Scientist: The residue that stands out at this site is a phenylalanine on one of the target's strands, near a tail that ends in two glycines. The target is an archaeal MoaD family protein, with this sequence: MTSIVFRTFGNISAITKQNQMSMEFEGCTAEDFLNKLIEEFGEDMKKILFPGGSLSDLIFILINGRNIEGLEGLETKIKDGDTVSVLPMTAGG

The starting design is a 91-residue minibinder: EKVELEIELSDNLRARFIYEDGIITFLLENEDGNVLYKVKLKPDDPDGKEKLYNALKEFFKRNSEDFPFDPEEYIEIILAAYQIFLRLINQ

How do the two fit together?

Colleague: Every structure here is computed, and every effect on binding is a prediction model's judgment of the interface, with nothing measured. The binder's first strand pairs with the target's tail, Glu4 to Gly92 and Glu6 to Thr90. Binder Leu5 and Ile7 lie against target Met89, and Glu8 against target Phe9. That phenylalanine you mention, Phe60, meets Ile7 and the binder's second helix at Ile77, Ala80, Ala81 and Ile84. Each mutant is compared with the parent, the best design so far.

Scientist: What happens with Lys2Asn, Ser10Leu and Tyr74Trp together?

Colleague: That mutant is predicted to impair binding. Asn2, near the binder's N-terminus, only grazes target Gly93. Leu10 on the strand and Trp74 on the helix merely brush target Phe9, while binder Glu8 loses its packing there. The added bulk seems to buy little, though no single swap can be blamed.

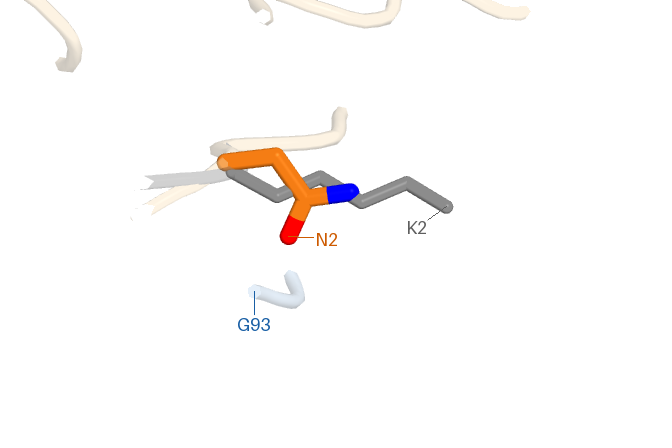
Lys2Asn near target Gly93, with the old binder laid onto the new pose, the old side chain gray, the new one orange and target residues blue. These views use one predicted model apiece and draw its polar contacts as dashes; the discussion ignores those that don't recur across predictions.

Scientist: And Val3Thr, Glu6Arg and Ile77Ala?

Colleague: A large predicted loss, with no reliable docking arrangement. In the parent, Val3 skims the target's tail, Glu6 pairs with it, and Ile77 rests on target Phe60 and Leu62. Cutting isoleucine back to alanine plausibly strips away hydrophobic cover, but the two strand swaps could matter too.

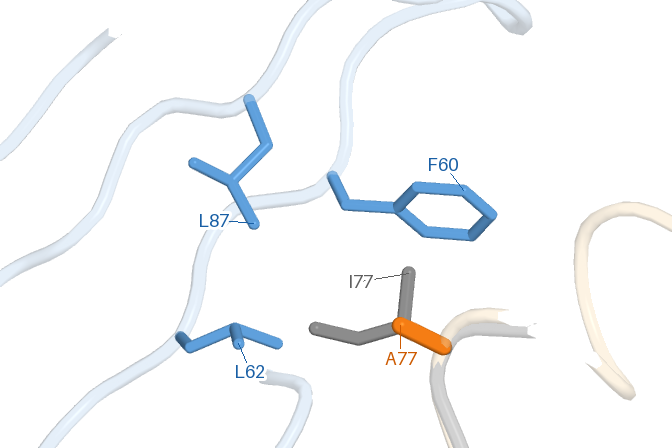
Ile77Ala with target Phe60, Leu62 and Leu87, the mutant laid onto the parent's pose.

Scientist: What about Glu6Ser alone?

Colleague: It scores level with the parent, which stays. Serine makes the same hydrogen bond to target Thr90 as glutamate. That bond joins backbone to backbone, which probably explains why the side chain can shrink and lose its charge.

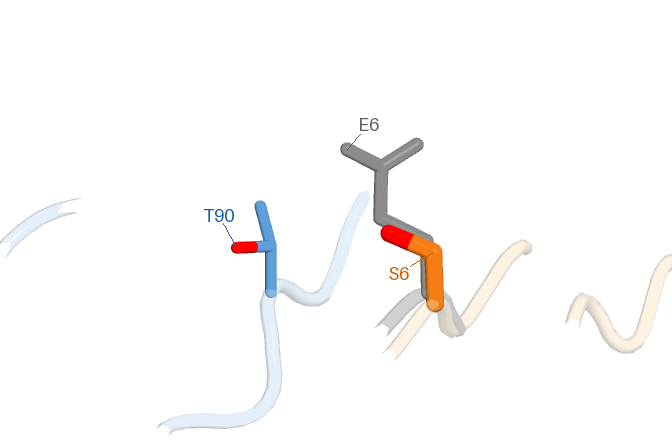
Glu6Ser beside target Thr90.

Scientist: Further along that strand, how does Glu8Leu do?

Colleague: The modelled interaction gets weaker. Glutamate lies against target Phe9, whereas leucine sits on Gly10. Binder Phe69 gains packing on target Arg7 and Phe9, and binder Glu73 forms a salt bridge with Arg7, but Ile7 and Ile77 both come off target Phe60. Uncovering that ring may cost more than the new contacts return.

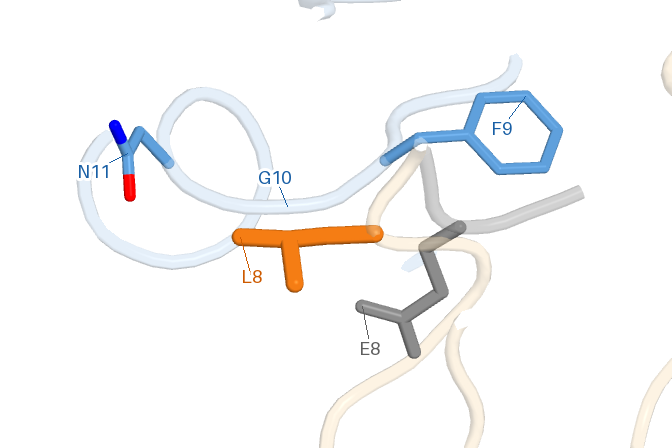
Glu8Leu with target Phe9, Gly10 and Asn11.

Scientist: What does Ile84Val do in the second helix?

Colleague: The calculation sees no real difference, so it is not kept. Valine is one carbon smaller and still reaches target Phe60 and Met89. Either branched, nonpolar side chain appears sufficient.

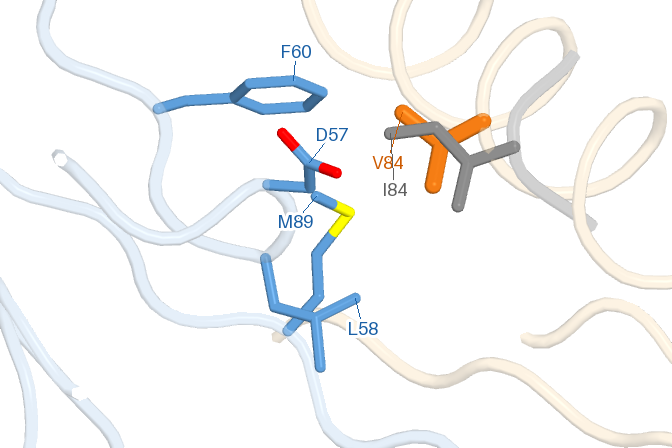
Ile84Val among target Asp57, Leu58, Phe60 and Met89.

Scientist: And Glu73His, near the start of that helix?

Colleague: It scores below the parent. Glutamate rests against target Gly65, while histidine makes only glancing contact with Asn64 and Gly65. Binder Ile77 picks up target Leu87, but both it and Ile7 leave Phe60, and Glu8 leaves target Phe9. The swap seems to unsettle packing well beyond its own position.

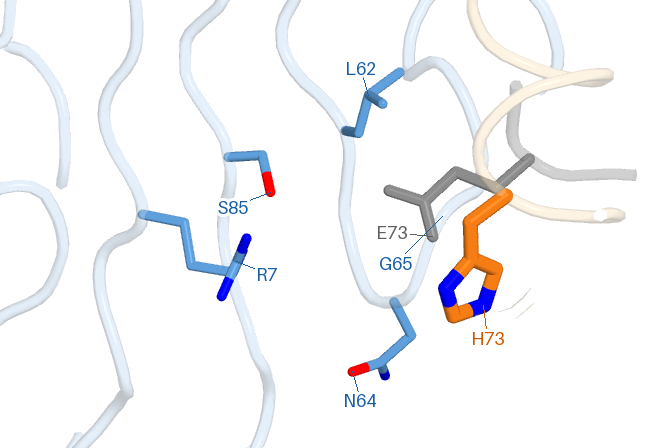
Glu73His with target Arg7, Leu62, Asn64, Gly65 and Ser85.

Scientist: How does Ala81Arg fare?

Colleague: It is strongly disfavored by the calculation, and the model finds no convincing placement for the binder. The parent's alanine faces target Phe60. A long, charged side chain is probably hard to accommodate on that oily surface, where it would give up water with little compensation.

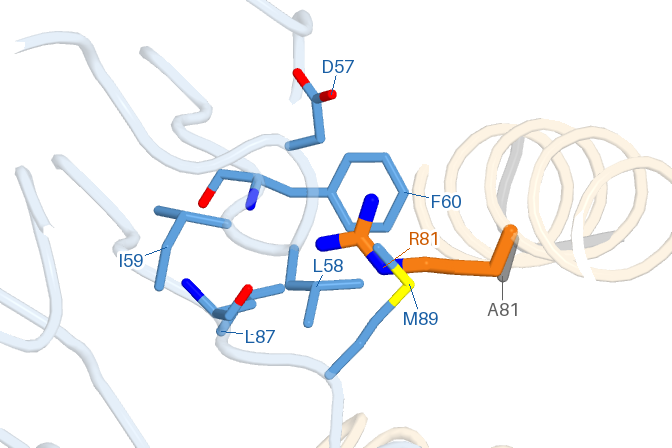
Ala81Arg near target Phe60, Leu87 and Met89, the mutant laid onto the parent's pose.

Scientist: Take Leu9Gln with Asp11Trp.

Colleague: The pair scores far below the parent. Both original residues only brush target Phe9. Gln9 on the strand remains marginal, while Trp11 in the following loop settles on target Arg7 and Phe9. Binder Glu8 moves from Phe9 to target Gly10 and Pro88, and Ile7 loses target Phe60. The strand may be displaced, or a polar residue at 9 may disturb the binder's own packing.

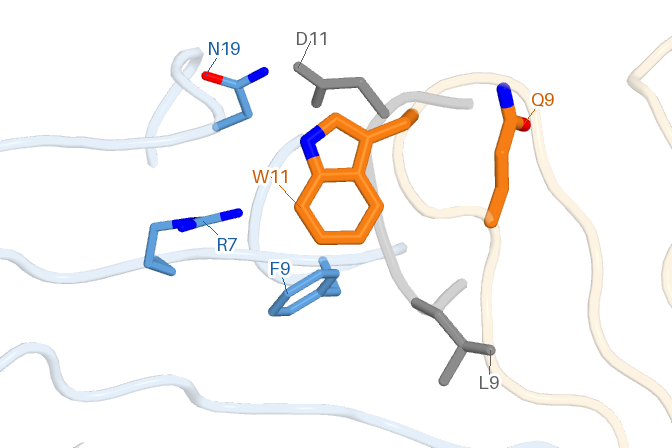
Asp11Trp and Leu9Gln with target Arg7, Phe9 and Asn19.

Scientist: What is the call on Glu4Pro?

Colleague: It is predicted to impair binding severely, leaving no trustworthy pose. Glu4 pairs with target Gly92 through its backbone. Proline has no amide hydrogen and restricts the backbone's shape, so it likely breaks that strand pairing.

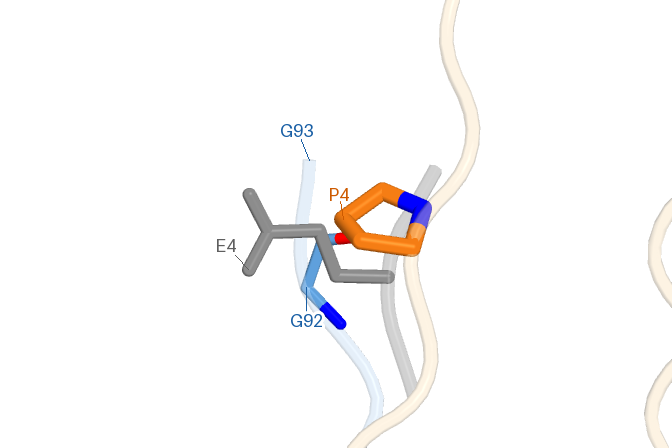
Glu4Pro beside target Gly92 and Gly93.

Scientist: And Glu76Asn, in the second helix?

Colleague: A predicted gain, and this mutant becomes the parent. The swap removes a negative charge, but neither residue keeps a steady contact with the target, so the contacts do not explain the result.

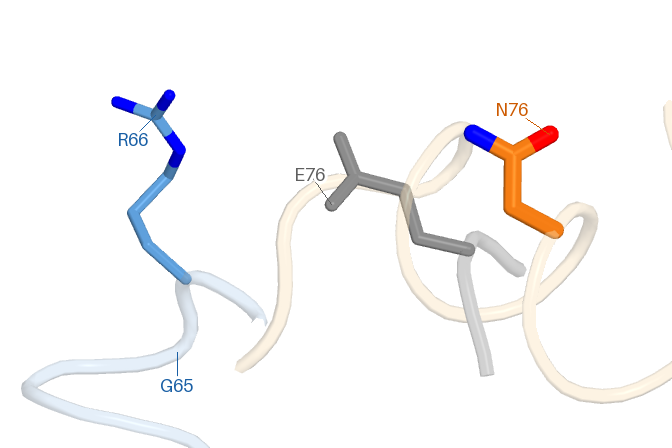
Glu76Asn near target Gly65 and Arg66.

Scientist: What about Glu4Thr with Ala81Ile?

Colleague: The modelled interaction gets stronger, and both swaps carry forward. Thr4 keeps the backbone pairing with target Gly92 and adds a side-chain hydrogen bond to that glycine's backbone. Ala81 only skims target Met89 in this parent, whereas isoleucine packs against Leu87 and Met89. The pose shifts as well: binder Ile7 trades target Phe60 for Pro88, Glu6 settles against Thr90, and Glu8 leaves Phe9 and pairs backbones with Gly10. A strand-friendly hydroxyl and a fuller hydrophobic contact both make sense, but their shares cannot be separated.

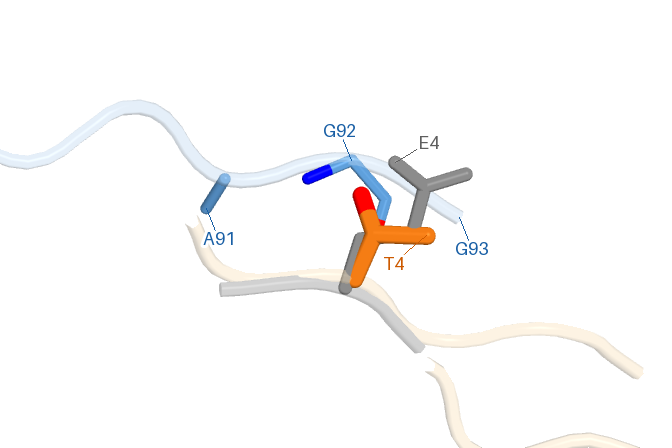
Glu4Thr with target Ala91, Gly92 and Gly93, the old binder laid onto the new pose.

Scientist: How does Glu6Ser behave in this parent?

Colleague: The predicted binding is essentially unchanged, so the parent stands. Serine gives up glutamate's packing on target Thr90 but holds the backbone bond, and binder Lys2 comes to rest on target Gly93. Again, the backbone seems to be what counts at 6.

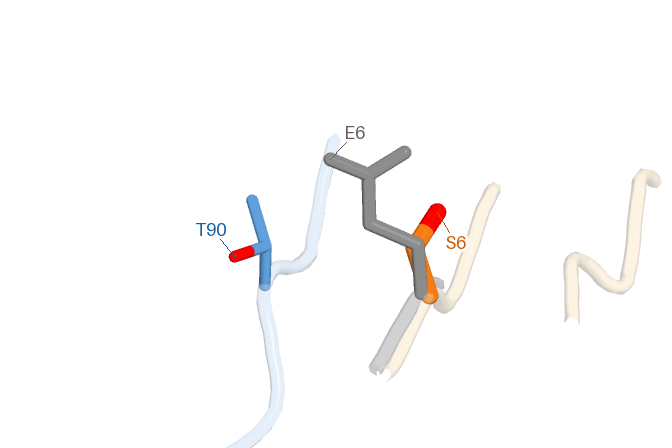
Glu6Ser against target Thr90.

Scientist: And Ala80Gln?

Colleague: That one is disfavored by the calculation. Alanine sits on target Leu62, while glutamine reaches Phe60 and hydrogen-bonds to Asn67. The binder shifts, regaining some contacts at Glu8 and Glu73, but Glu8 loses its backbone pairing with target Gly10, Glu6 its packing on Thr90, and Leu9 its packing on Phe9. The longer side chain may be accommodated at the strand's expense.

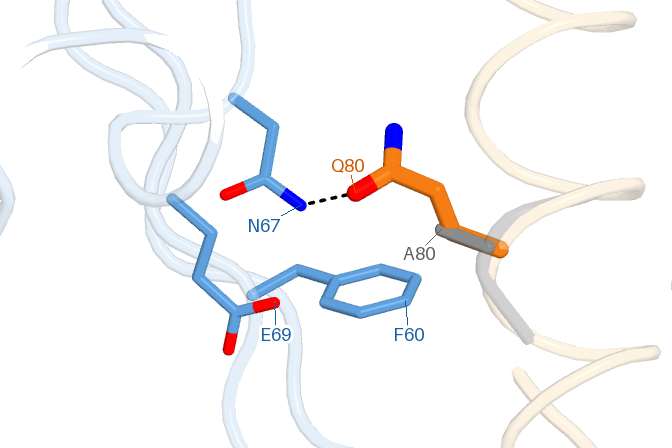
Ala80Gln with target Phe60, Asn67 and Glu69, the old binder laid onto the new pose.

Scientist: What comes of Tyr74Asn with Arg87His?

Colleague: The mutant scores about the same as the parent and is set aside. Neither helix position touches the target consistently, before or after, which fits the lack of effect.

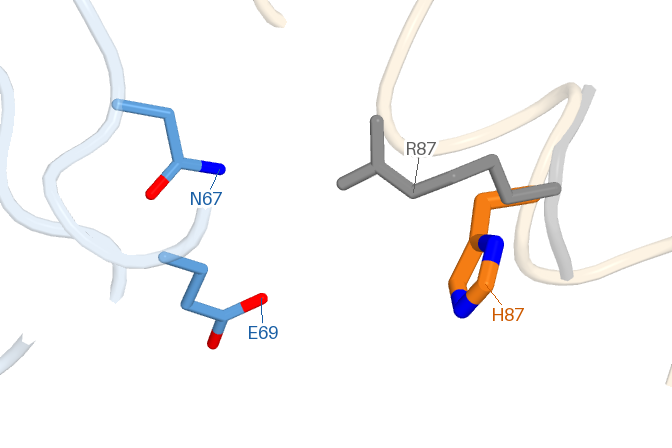
Arg87His near target Asn67 and Glu69.

Scientist: Suppose Val3Arg, Glu6Ser and Ala80Gln go in together.

Colleague: The combination is predicted to improve binding and becomes the parent. Arg3 grazes the target's terminal glycines, as valine does, and Ser6 keeps the bond to Thr90. Gln80 gives up alanine's contact with target Leu62 and hydrogen-bonds to the backbone of Gly65, as binder Asn76 now does too. Ile81 gains target Phe60, although Ile7 loses Met89 and Leu9 loses Phe9. Alone, Ser6 is neutral and Gln80 is a predicted loss, and Arg3 is never seen by itself, so the credit belongs to the set.

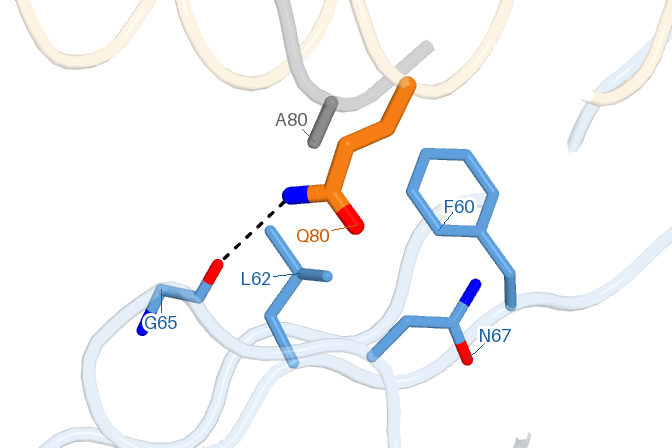
Ala80Gln with target Phe60, Leu62, Gly65 and Asn67.

Scientist: What does Ile7Phe do on the strand?

Colleague: It scores above the parent and is kept. Isoleucine contacts target Leu87 and Pro88, while phenylalanine covers Leu87 and Met89. Binder Ile77 moves from Leu87 to target Leu62, and Gln80 gains Phe60. Glu8 loses its backbone bond to target Gly10, and Ile84 its contact with Met89. The flat ring probably fills the nonpolar space between strand and helix well enough to outweigh those losses.

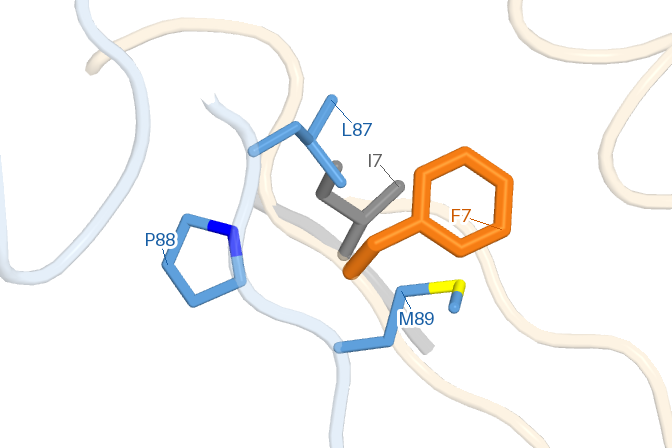
Ile7Phe with target Leu87, Pro88 and Met89.

Scientist: How about Lys49Leu, Glu73Leu and Tyr74Phe?

Colleague: The modelled interaction gets much weaker. Position 49, in the first helix, stays clear of the target, and Phe74 only brushes target Phe9. In this parent Glu73 forms a salt bridge with target Arg7, but leucine can only lean on it. Binder Phe69 also loses target Arg7, Phe9 and Asn19. Losing the charge pair and the ring packing is a likely cause, though the swaps are not separated.

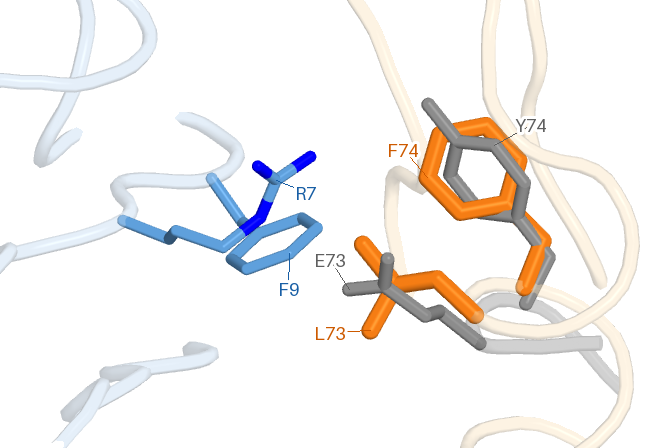
Glu73Leu and Tyr74Phe with target Arg7 and Phe9.

Scientist: And Phe7Trp, Glu8Asn and Phe69Trp?

Colleague: The predicted loss is large. Trp7 holds target Met89 but loses Leu87, and Asn8 sits on Gly10 just as glutamate does. Trp69, in the loop before the second helix, keeps target Arg7 and Phe9 but loses Asn19 and Gln20. Binder Asp11 gains a hydrogen bond to Asn19. Both larger rings touch less of the target, suggesting a poorer fit, but no one swap is singled out.

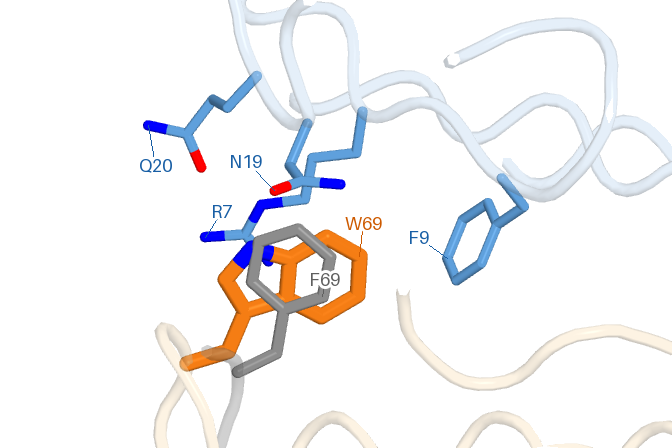
Phe69Trp with target Arg7, Phe9, Asn19 and Gln20.

Scientist: What about Phe69Asp with Glu73Leu?

Colleague: It is predicted to impair binding. Phenylalanine spreads over target Arg7, Phe9, Asn19 and Gln20, whereas aspartate makes no lasting contact. Leu73 only grazes Arg7, so that salt bridge goes. A new one between binder Arg87 and target Glu69 apparently does not compensate.

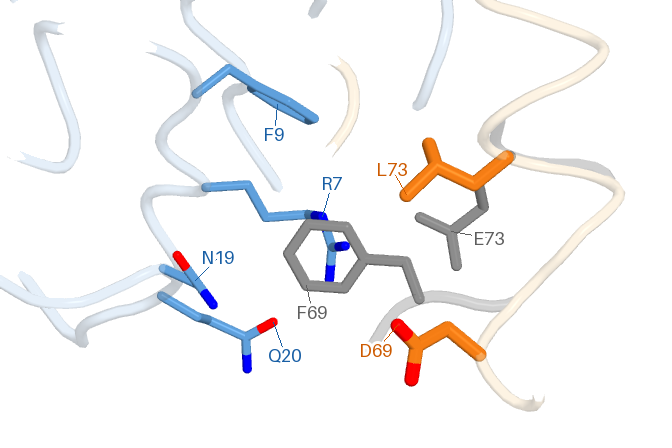
Phe69Asp and Glu73Leu with target Arg7, Phe9, Asn19 and Gln20.

Scientist: Which design comes out best overall?

Colleague: The one carrying Val3Arg, Glu4Thr, Glu6Ser, Ile7Phe, Glu76Asn, Ala80Gln and Ala81Ile. It scores far above the start, with a confidently predicted interface, though whether it really binds is unknown. Its sequence is: EKRTLSFELSDNLRARFIYEDGIITFLLENEDGNVLYKVKLKPDDPDGKEKLYNALKEFFKRNSEDFPFDPEEYINIILQIYQIFLRLINQ

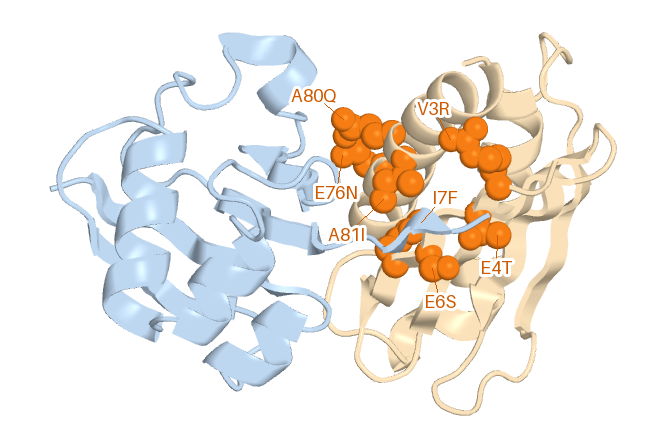
The final complex, with the target pale blue, the binder pale orange and side chains that differ from the start as orange spheres.

Scientist: So what does this target want from a binder?

Colleague: The predictions favor a strand that pairs with the target's tail, from binder positions 4 and 6 to Gly92 and Thr90. Threonine at 4 can add a hydrogen bond, and 6 accepts serine or glutamate. They also favor nonpolar cover over target Phe60, Leu62, Leu87 and Met89, supplied by binder Leu5, Phe7, Ile77 and Ile81, with isoleucine or valine at 84.

At the rim, the favored design has binder Phe69 across target Arg7 and Phe9, Glu73 paired with Arg7, and Asn76 and Gln80 bonding to the backbone of target Gly65. That glutamine is favored only in combination.

The calculations argue against proline at 4, arginine at 81, leucine at 8 and histidine at 73. Mutants that include alanine at 77, leucine at 73, aspartate at 69, or tryptophan at 7 and 69 also score lower, though always alongside other swaps. Above all, avoid adding a local contact at the cost of the strand pairing or the hydrophobic packing.